# Editing a minibinder against an archaeal YbhB/YbcL protein

We began with a helical minibinder of 87 residues, its second helix lying across the loops and strands of an archaeal YbhB/YbcL family Raf kinase inhibitor-like protein. Nobody measured binding here; every structure and outcome was computed.

Target sequence: MKLKSKDFEDNSNIPSEFTCDGRDVSPQLSWEDVPAETKSFALSVTDPDAPMGTWIHWLVHDIPKDIRTVEQGGLPEGAKQVENDFRMKEYGGPCPPSGTHRYIFTVYALDVEHLEGVNKRNFFDKVREHTLDKAVLKGLYKRK

Starting design: DESDDARLLREIVSEIQEFLRQVEQNPEMSRETAQFMVEMFRRMLTRMRRKLAELSDSAENRALSAEIDALIEMLEKLRARLRRRSQ

Structure prediction before any mutation:
Amino acid sequence: MKLKSKDFEDNSNIPSEFTCDGRDVSPQLSWEDVPAETKSFALSVTDPDAPMGTWIHWLVHDIPKDIRTVEQGGLPEGAKQVENDFRMKEYGGPCPPSGTHRYIFTVYALDVEHLEGVNKRNFFDKVREHTLDKAVLKGLYKRK
Amino acid sequence: DESDDARLLREIVSEIQEFLRQVEQNPEMSRETAQFMVEMFRRMLTRMRRKLAELSDSAENRALSAEIDALIEMLEKLRARLRRRSQ
Repeated sequence: MKLKSKDFEDNSNIPSEFTCDGRDVSPQLSWEDVPAETKSFALSVTDPDAPMGTWIHWLVHDIPKDIRTVEQGGLPEGAKQVENDFRMKEYGGPCPPSGTHRYIFTVYALDVEHLEGVNKRNFFDKVREHTLDKAVLKGLYKRK
Repeated sequence: DESDDARLLREIVSEIQEFLRQVEQNPEMSRETAQFMVEMFRRMLTRMRRKLAELSDSAENRALSAEIDALIEMLEKLRARLRRRSQ
């Protein structure tokens, strides 16, 4: 699998539009080279550079198997969002108080159509149990 | 459900108030952690204000809105204080 965005390149800066310094909407994402057995996708956005440990910005599962693109600020019908570290069920963009942080966008191709009983604490374990393949897109952000 | 939303907002307010107490009293909290949490809580409060504007106009919701505004002001003062201590 390969994950990309029309809004930024891998290992490059995330435009301020997709951060707390702008509209704070999710960037466009697309993926390819999907395993034939895939029955759904999950998606995560994390900041591993937070001082107390990884900060969770976005958790999504049950993306239908035929989806290959998520538009800016949107989700496909059927997808479900999980509460993140902002206590919200929606994308929260980069907002590092200092320095350049990494924002890890990950798409997971899953061998099940739906995940049940998903919360922030079990999301990664439940996703890992069903992952056929995954892809990473890394964005960087530093506030002015 | 509007009642669940109001409960969640109060829980977050309580969490932020506890954080503000911890910044003054907890020697284990690094300046870097305090600065990060200030920014995250400011973002949470801004989103809560937007969500609250979608709820029914009531005396209870107006009081919660005023409390959110007061917490945003307290976090801004703390952010400024934390920046000065780095100098």

On helix 2, the binder's F36 sat in a pocket around target W55, with M37 and M40 alongside. Further along, R43 and R47 met the target's acidic D24. From helix 1, E11 and E15 both reached target R87.

## 1. E32D, F36I and M40E

Our first candidate edited helix 2 in three places. Binder E32 had rested on target P51, F36 had filled the pocket, and M40 had covered target W55, F86 and C95. In this variant, the predicted hold on the target was far weaker. No reliable pose emerged, so we could neither inspect contacts nor blame any one edit.

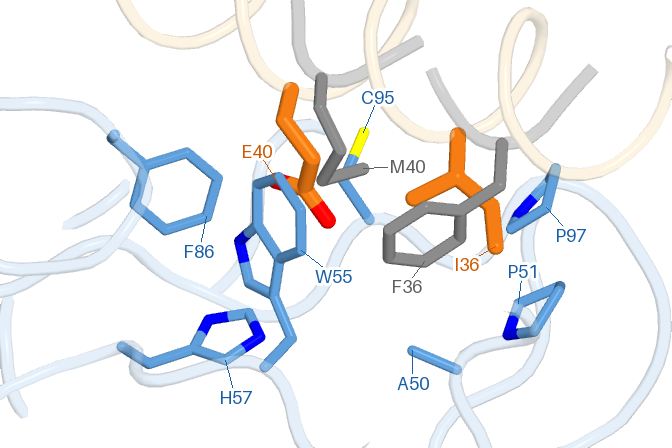
F36I and M40E near target P51, W55, F86 and C95, with old side chains gray, new ones orange and target residues blue. Throughout, dashed lines are the polar contacts of just the one model drawn; some don't hold up in repeat predictions, and the text doesn't count them.

## 2. E15H

Binder E15 had formed a salt bridge with target R87. Next to the starting design, the E15H variant was predicted to bind worse. Histidine only grazed the arginine and, being mostly neutral, probably could not replace the attraction between opposite charges.

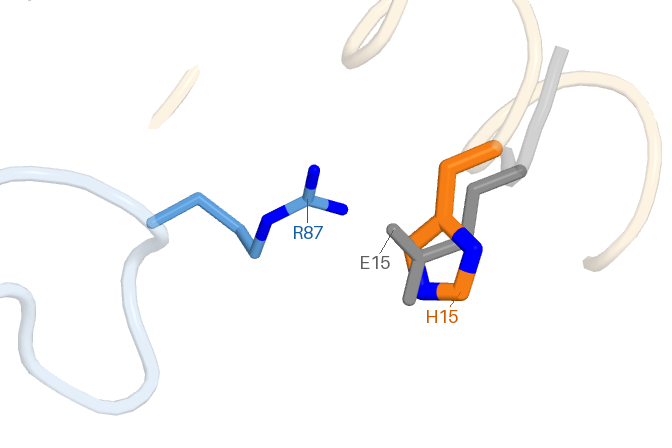
E15H beside target R87.

## 3. E15L, E32G and R43Y

Binder E15 had paired with target R87, and E32 had touched P51. Binder R43 had lain against target C20, F86, G93 and C95 while forming a salt bridge with D24. The computed affinity came out ahead, and this candidate became the best design so far.

Y43 packed against target C20, D24, F86, G92 and C95, hydrogen-bonded to D24, and kept arginine's hydrogen bond to the G93 backbone. L15 and G32 hardly touched the target, while binder M44 traded target R87 for W55. A ring with a polar tip plausibly suited this partly hydrophobic site, but no candidate isolated the tyrosine's contribution.

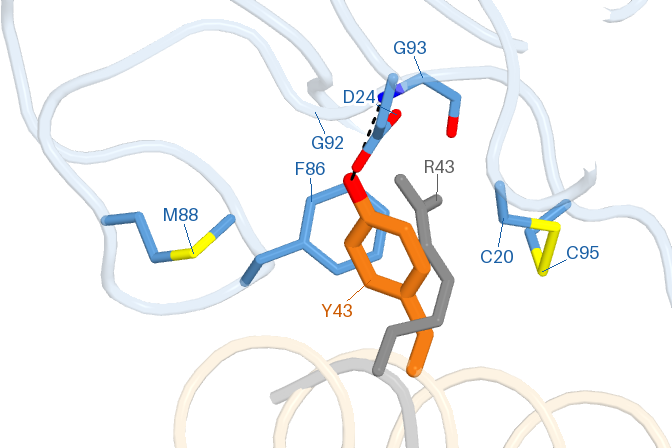
R43Y among target C20, D24, F86, G92, G93 and C95.

## 4. E11R

Next came a charge reversal at binder E11, which had made a salt bridge with target R87. Introduced into the binder, E11R left the predicted affinity about the same, and it was not kept. Two positive charges now sat close together, and binder M44 left target W55. Apparently this salt bridge contributed little.

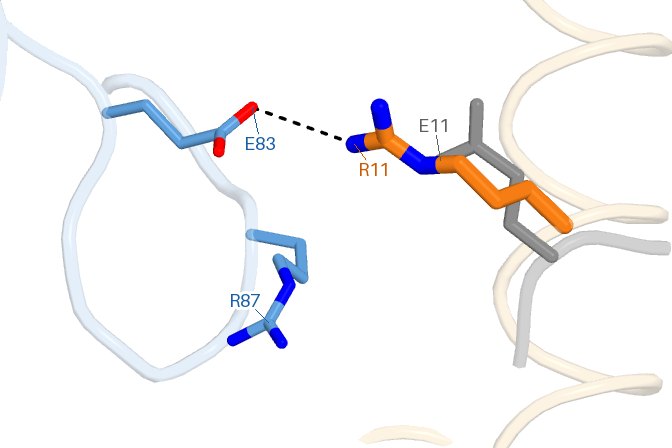
E11R near target E83 and R87.

## 5. R47K

Binder R47 had bridged target D24 and E90, leaned on M88 and hydrogen-bonded to the Y91 backbone. R47K versus the best design so far: roughly equivalent in the prediction, and not carried forward. Lysine lost the backbone bond but kept both salt bridges and the M88 contact, suggesting that charge mattered most. Elsewhere, binder L15 settled against target R87, and M44 lost target W55.

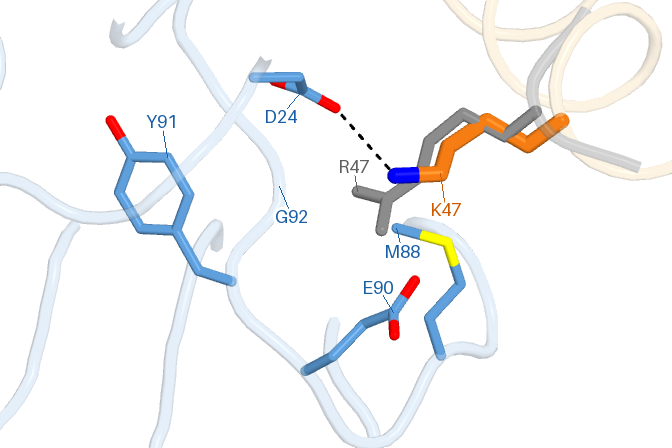
R47K with target D24, M88, E90 and Y91.

## 6. F36I

Now F36I came alone. The binder's phenylalanine had touched target A50, P51, M52, W55, P97 and H101. With isoleucine, the modelled hold on the target was far weaker, and the binder could not be placed with confidence. A shorter, branched side chain probably could not fill the pocket as the flat ring had.

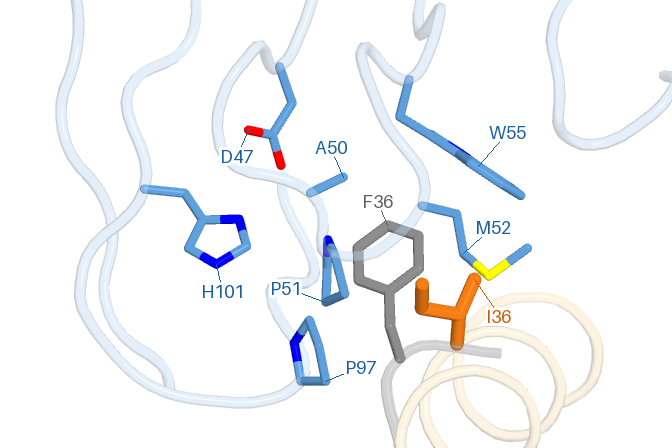
F36I amid target A50, P51, M52, W55, P97 and H101.

## 7. L8R, E39T and R47M

Binder L8 had brushed target R87, E39 had touched target P97 and paired with R143, and R47 had held target D24 and E90. Next to the best design so far, this candidate was expected to bind worse.

R8 gained a salt bridge to target E83 and a hydrogen bond to the R87 backbone. T39 lay against target C95 and P97, and M47 kept only M88. Binder M44 shifted from target W55 to R87. The salt bridges from binder positions 11, 39 and 47 were all gone, which may have outweighed the gains, although we could not separate the edits.

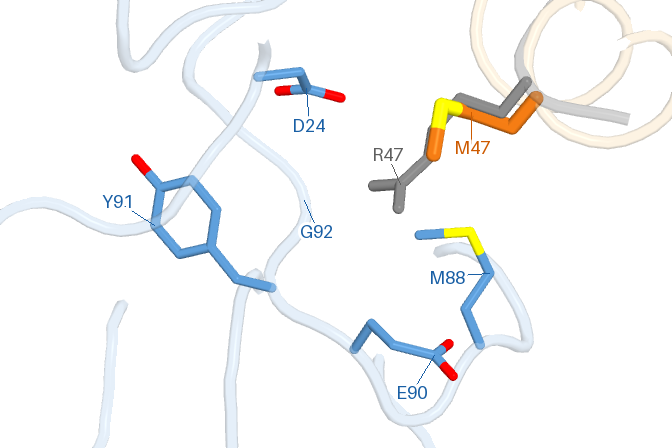
R47M near target D24, M88, E90 and Y91.

## 8. L15W, T33L and M37I

Binder L15 had scarcely reached target R87, T33 had skimmed target P51 and M52, and M37 had contacted M52 and W55. Set against the best design so far, the predicted affinity came out behind. W15 now rested on target R87 and L33 on M52, but I37 touched only M52. Binder M44 also lost target W55, and E11 lost its salt bridge. Poorer coverage of W55 was one possible cause.

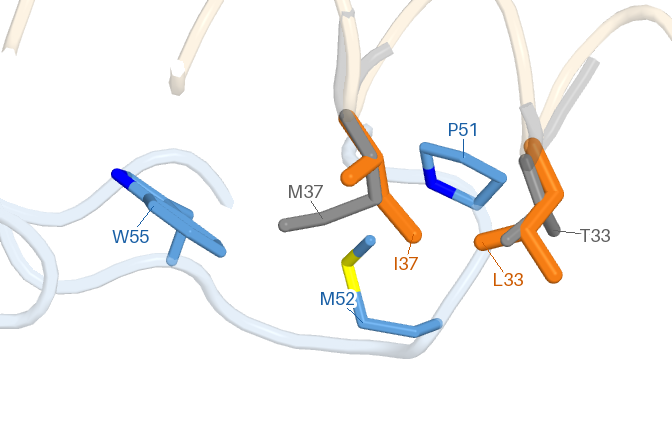
M37I and T33L beside target P51, M52 and W55.

## 9. L15D

Here the binder's L15, with its glancing contact to target R87, became aspartate. The edit improved the predicted affinity, and it joined E32G and R43Y in the best design so far. D15 formed a salt bridge with R87, and binder E11 now packed against that arginine too. Together with the histidine result, this suggested that position 15 preferred an acid, and that the third candidate may have won despite its leucine.

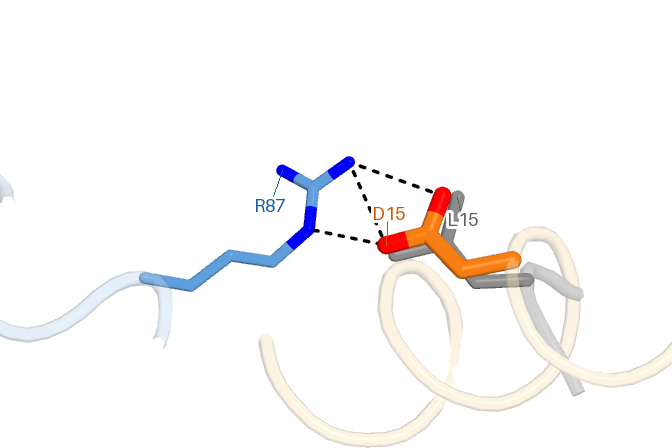
L15D next to target R87.

## 10. E11L, R47K and L64M

Binder E11 had paired with target R87, and R47 with target D24 and E90; L64, on helix 3, had no lasting target contact. This trio versus the best design so far: about equivalent in computed affinity, so we kept none of it. L11 still leaned on R87, K47 preserved both salt bridges and the bond to target Y91, and M64 found no steady partner. Lysine again seemed an adequate substitute.

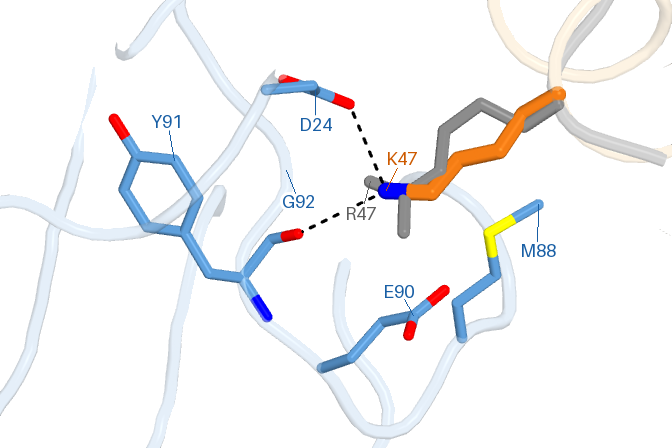
R47K beside target D24, M88, E90 and Y91.

## 11. E11L

E11L then came by itself, replacing a glutamate that had both packed and paired with target R87. The binder's predicted hold was essentially unchanged, and E11 stayed. Leucine retained the packing without the salt bridge. With acidic, basic and hydrophobic residues all faring alike, charge at position 11 appeared unimportant.

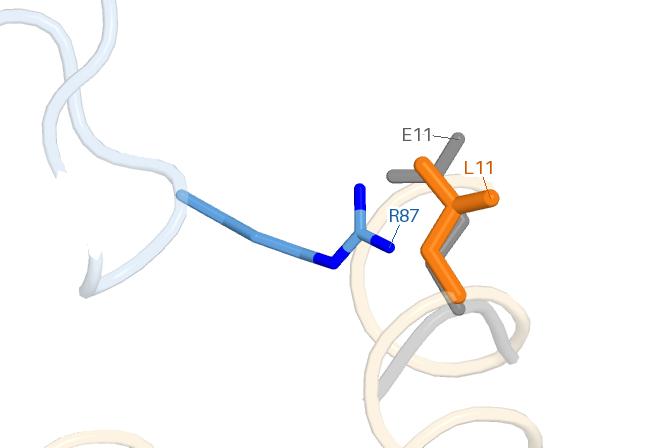
E11L alongside target R87.

## 12. D15A, T33A and F36L

Binder D15 had paired with target R87, T33 had rested on target M52, and F36 had occupied the pocket. Next to the best design so far, this candidate was predicted to bind far worse, and it gave no trustworthy pose. Given F36I, we could suspect the missing ring, but either alanine might have contributed.

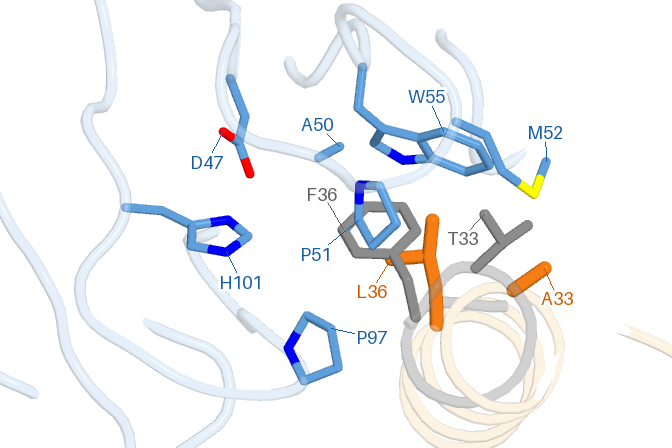
F36L and T33A near target P51, M52, W55, P97 and H101.

## 13. F36N

This candidate put asparagine where binder F36 had nestled among target W55, P51, P97 and their neighbours. Its computed affinity came out far behind the best design so far. There was no dependable pose to examine, but a small polar amide was presumably a poor fit for a largely hydrophobic pocket.

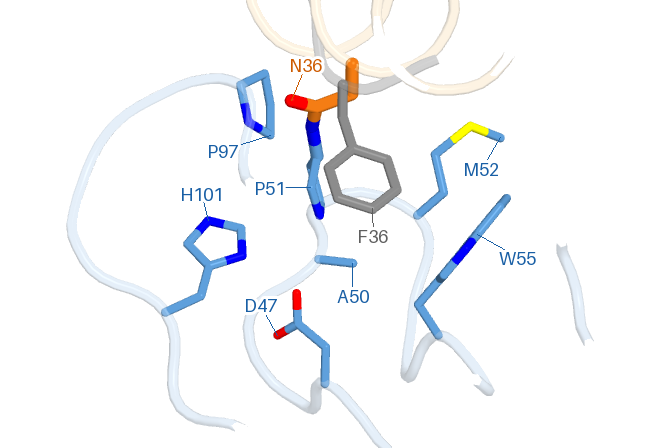
F36N among target A50, P51, M52, W55, P97 and H101.

## 14. M40Q

Binder M40 had lain across target W55, F86 and C95. Introduced into the binder, M40Q roughly conserved the predicted affinity, and methionine stayed. Glutamine still touched W55 and F86, and it hydrogen-bonded to the C95 backbone. Its similar length and lack of charge probably let it fit. The first candidate's charged glutamate was never tested alone.

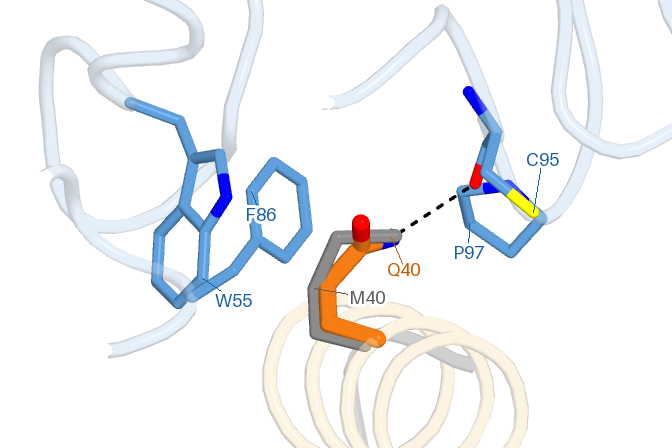
M40Q with target W55, F86, C95 and P97.

## 15. K77R

Binder K77 sat on helix 3 without any persistent target contact. K77R versus the best design so far: much the same predicted binding, and not adopted. Arginine made no stable contact either, as we might expect of a conservative edit outside the interface.

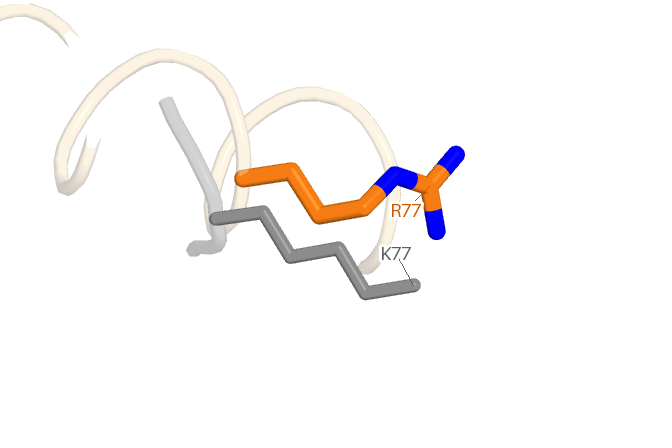
K77R, with no target residue near enough to draw.

## 16. T33I, F36M and R50E

Binder T33 had touched target M52, F36 had sat in the pocket, and R50 had just reached target G22. In this variant, the modelled hold on the target was far weaker, with no convincing pose. Flexible methionine may have been unable to replace a rigid ring, though the accompanying edits left that uncertain.

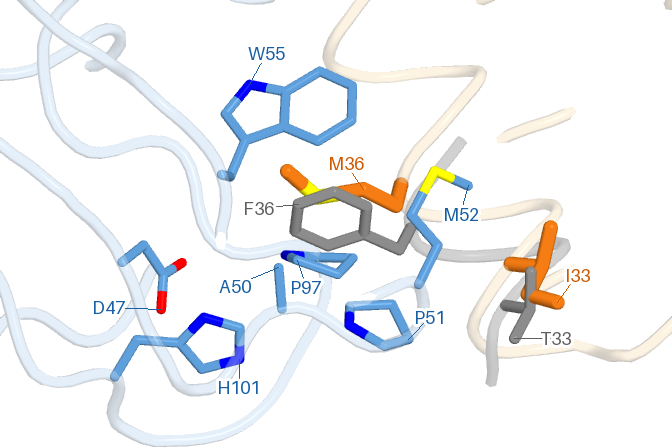
F36M and T33I near target P51, M52, W55, P97 and H101.

## The final design and what the target wanted

The overall best was candidate 9, which differed from the start by E15D, E32G and R43Y. It was predicted to bind better than the starting design, with a confidently modelled interface.

Final sequence: DESDDARLLREIVSDIQEFLRQVEQNPEMSRGTAQFMVEMFRYMLTRMRRKLAELSDSAENRALSAEIDALIEMLEKLRARLRRRSQ

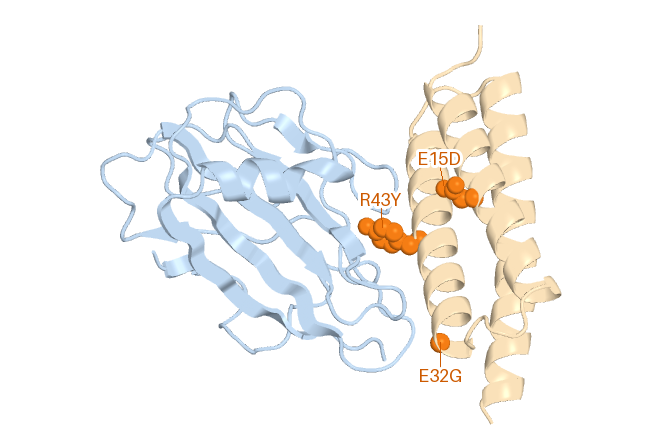
The final complex, with the target pale blue, the binder pale orange and side chains that differ from the start as orange spheres.

So what did the predictions favor? Above all, they favored phenylalanine at binder position 36, in the pocket around target W55. Beside it, the best design kept methionine at 37, while position 40 accepted methionine or glutamine. Near target D24, tyrosine at 43 belonged to a winning combination, and either arginine or lysine served at 47. Opposite target R87, an acid was favored at 15, whereas 11 was tolerant.

The predictions argued most strongly against replacing F36: every candidate that did so fared far worse, though no other aromatic residue was tried. More tentatively, since those edits came in groups, they argued against uncovering target W55 or removing the charges at binder positions 39 and 47 together.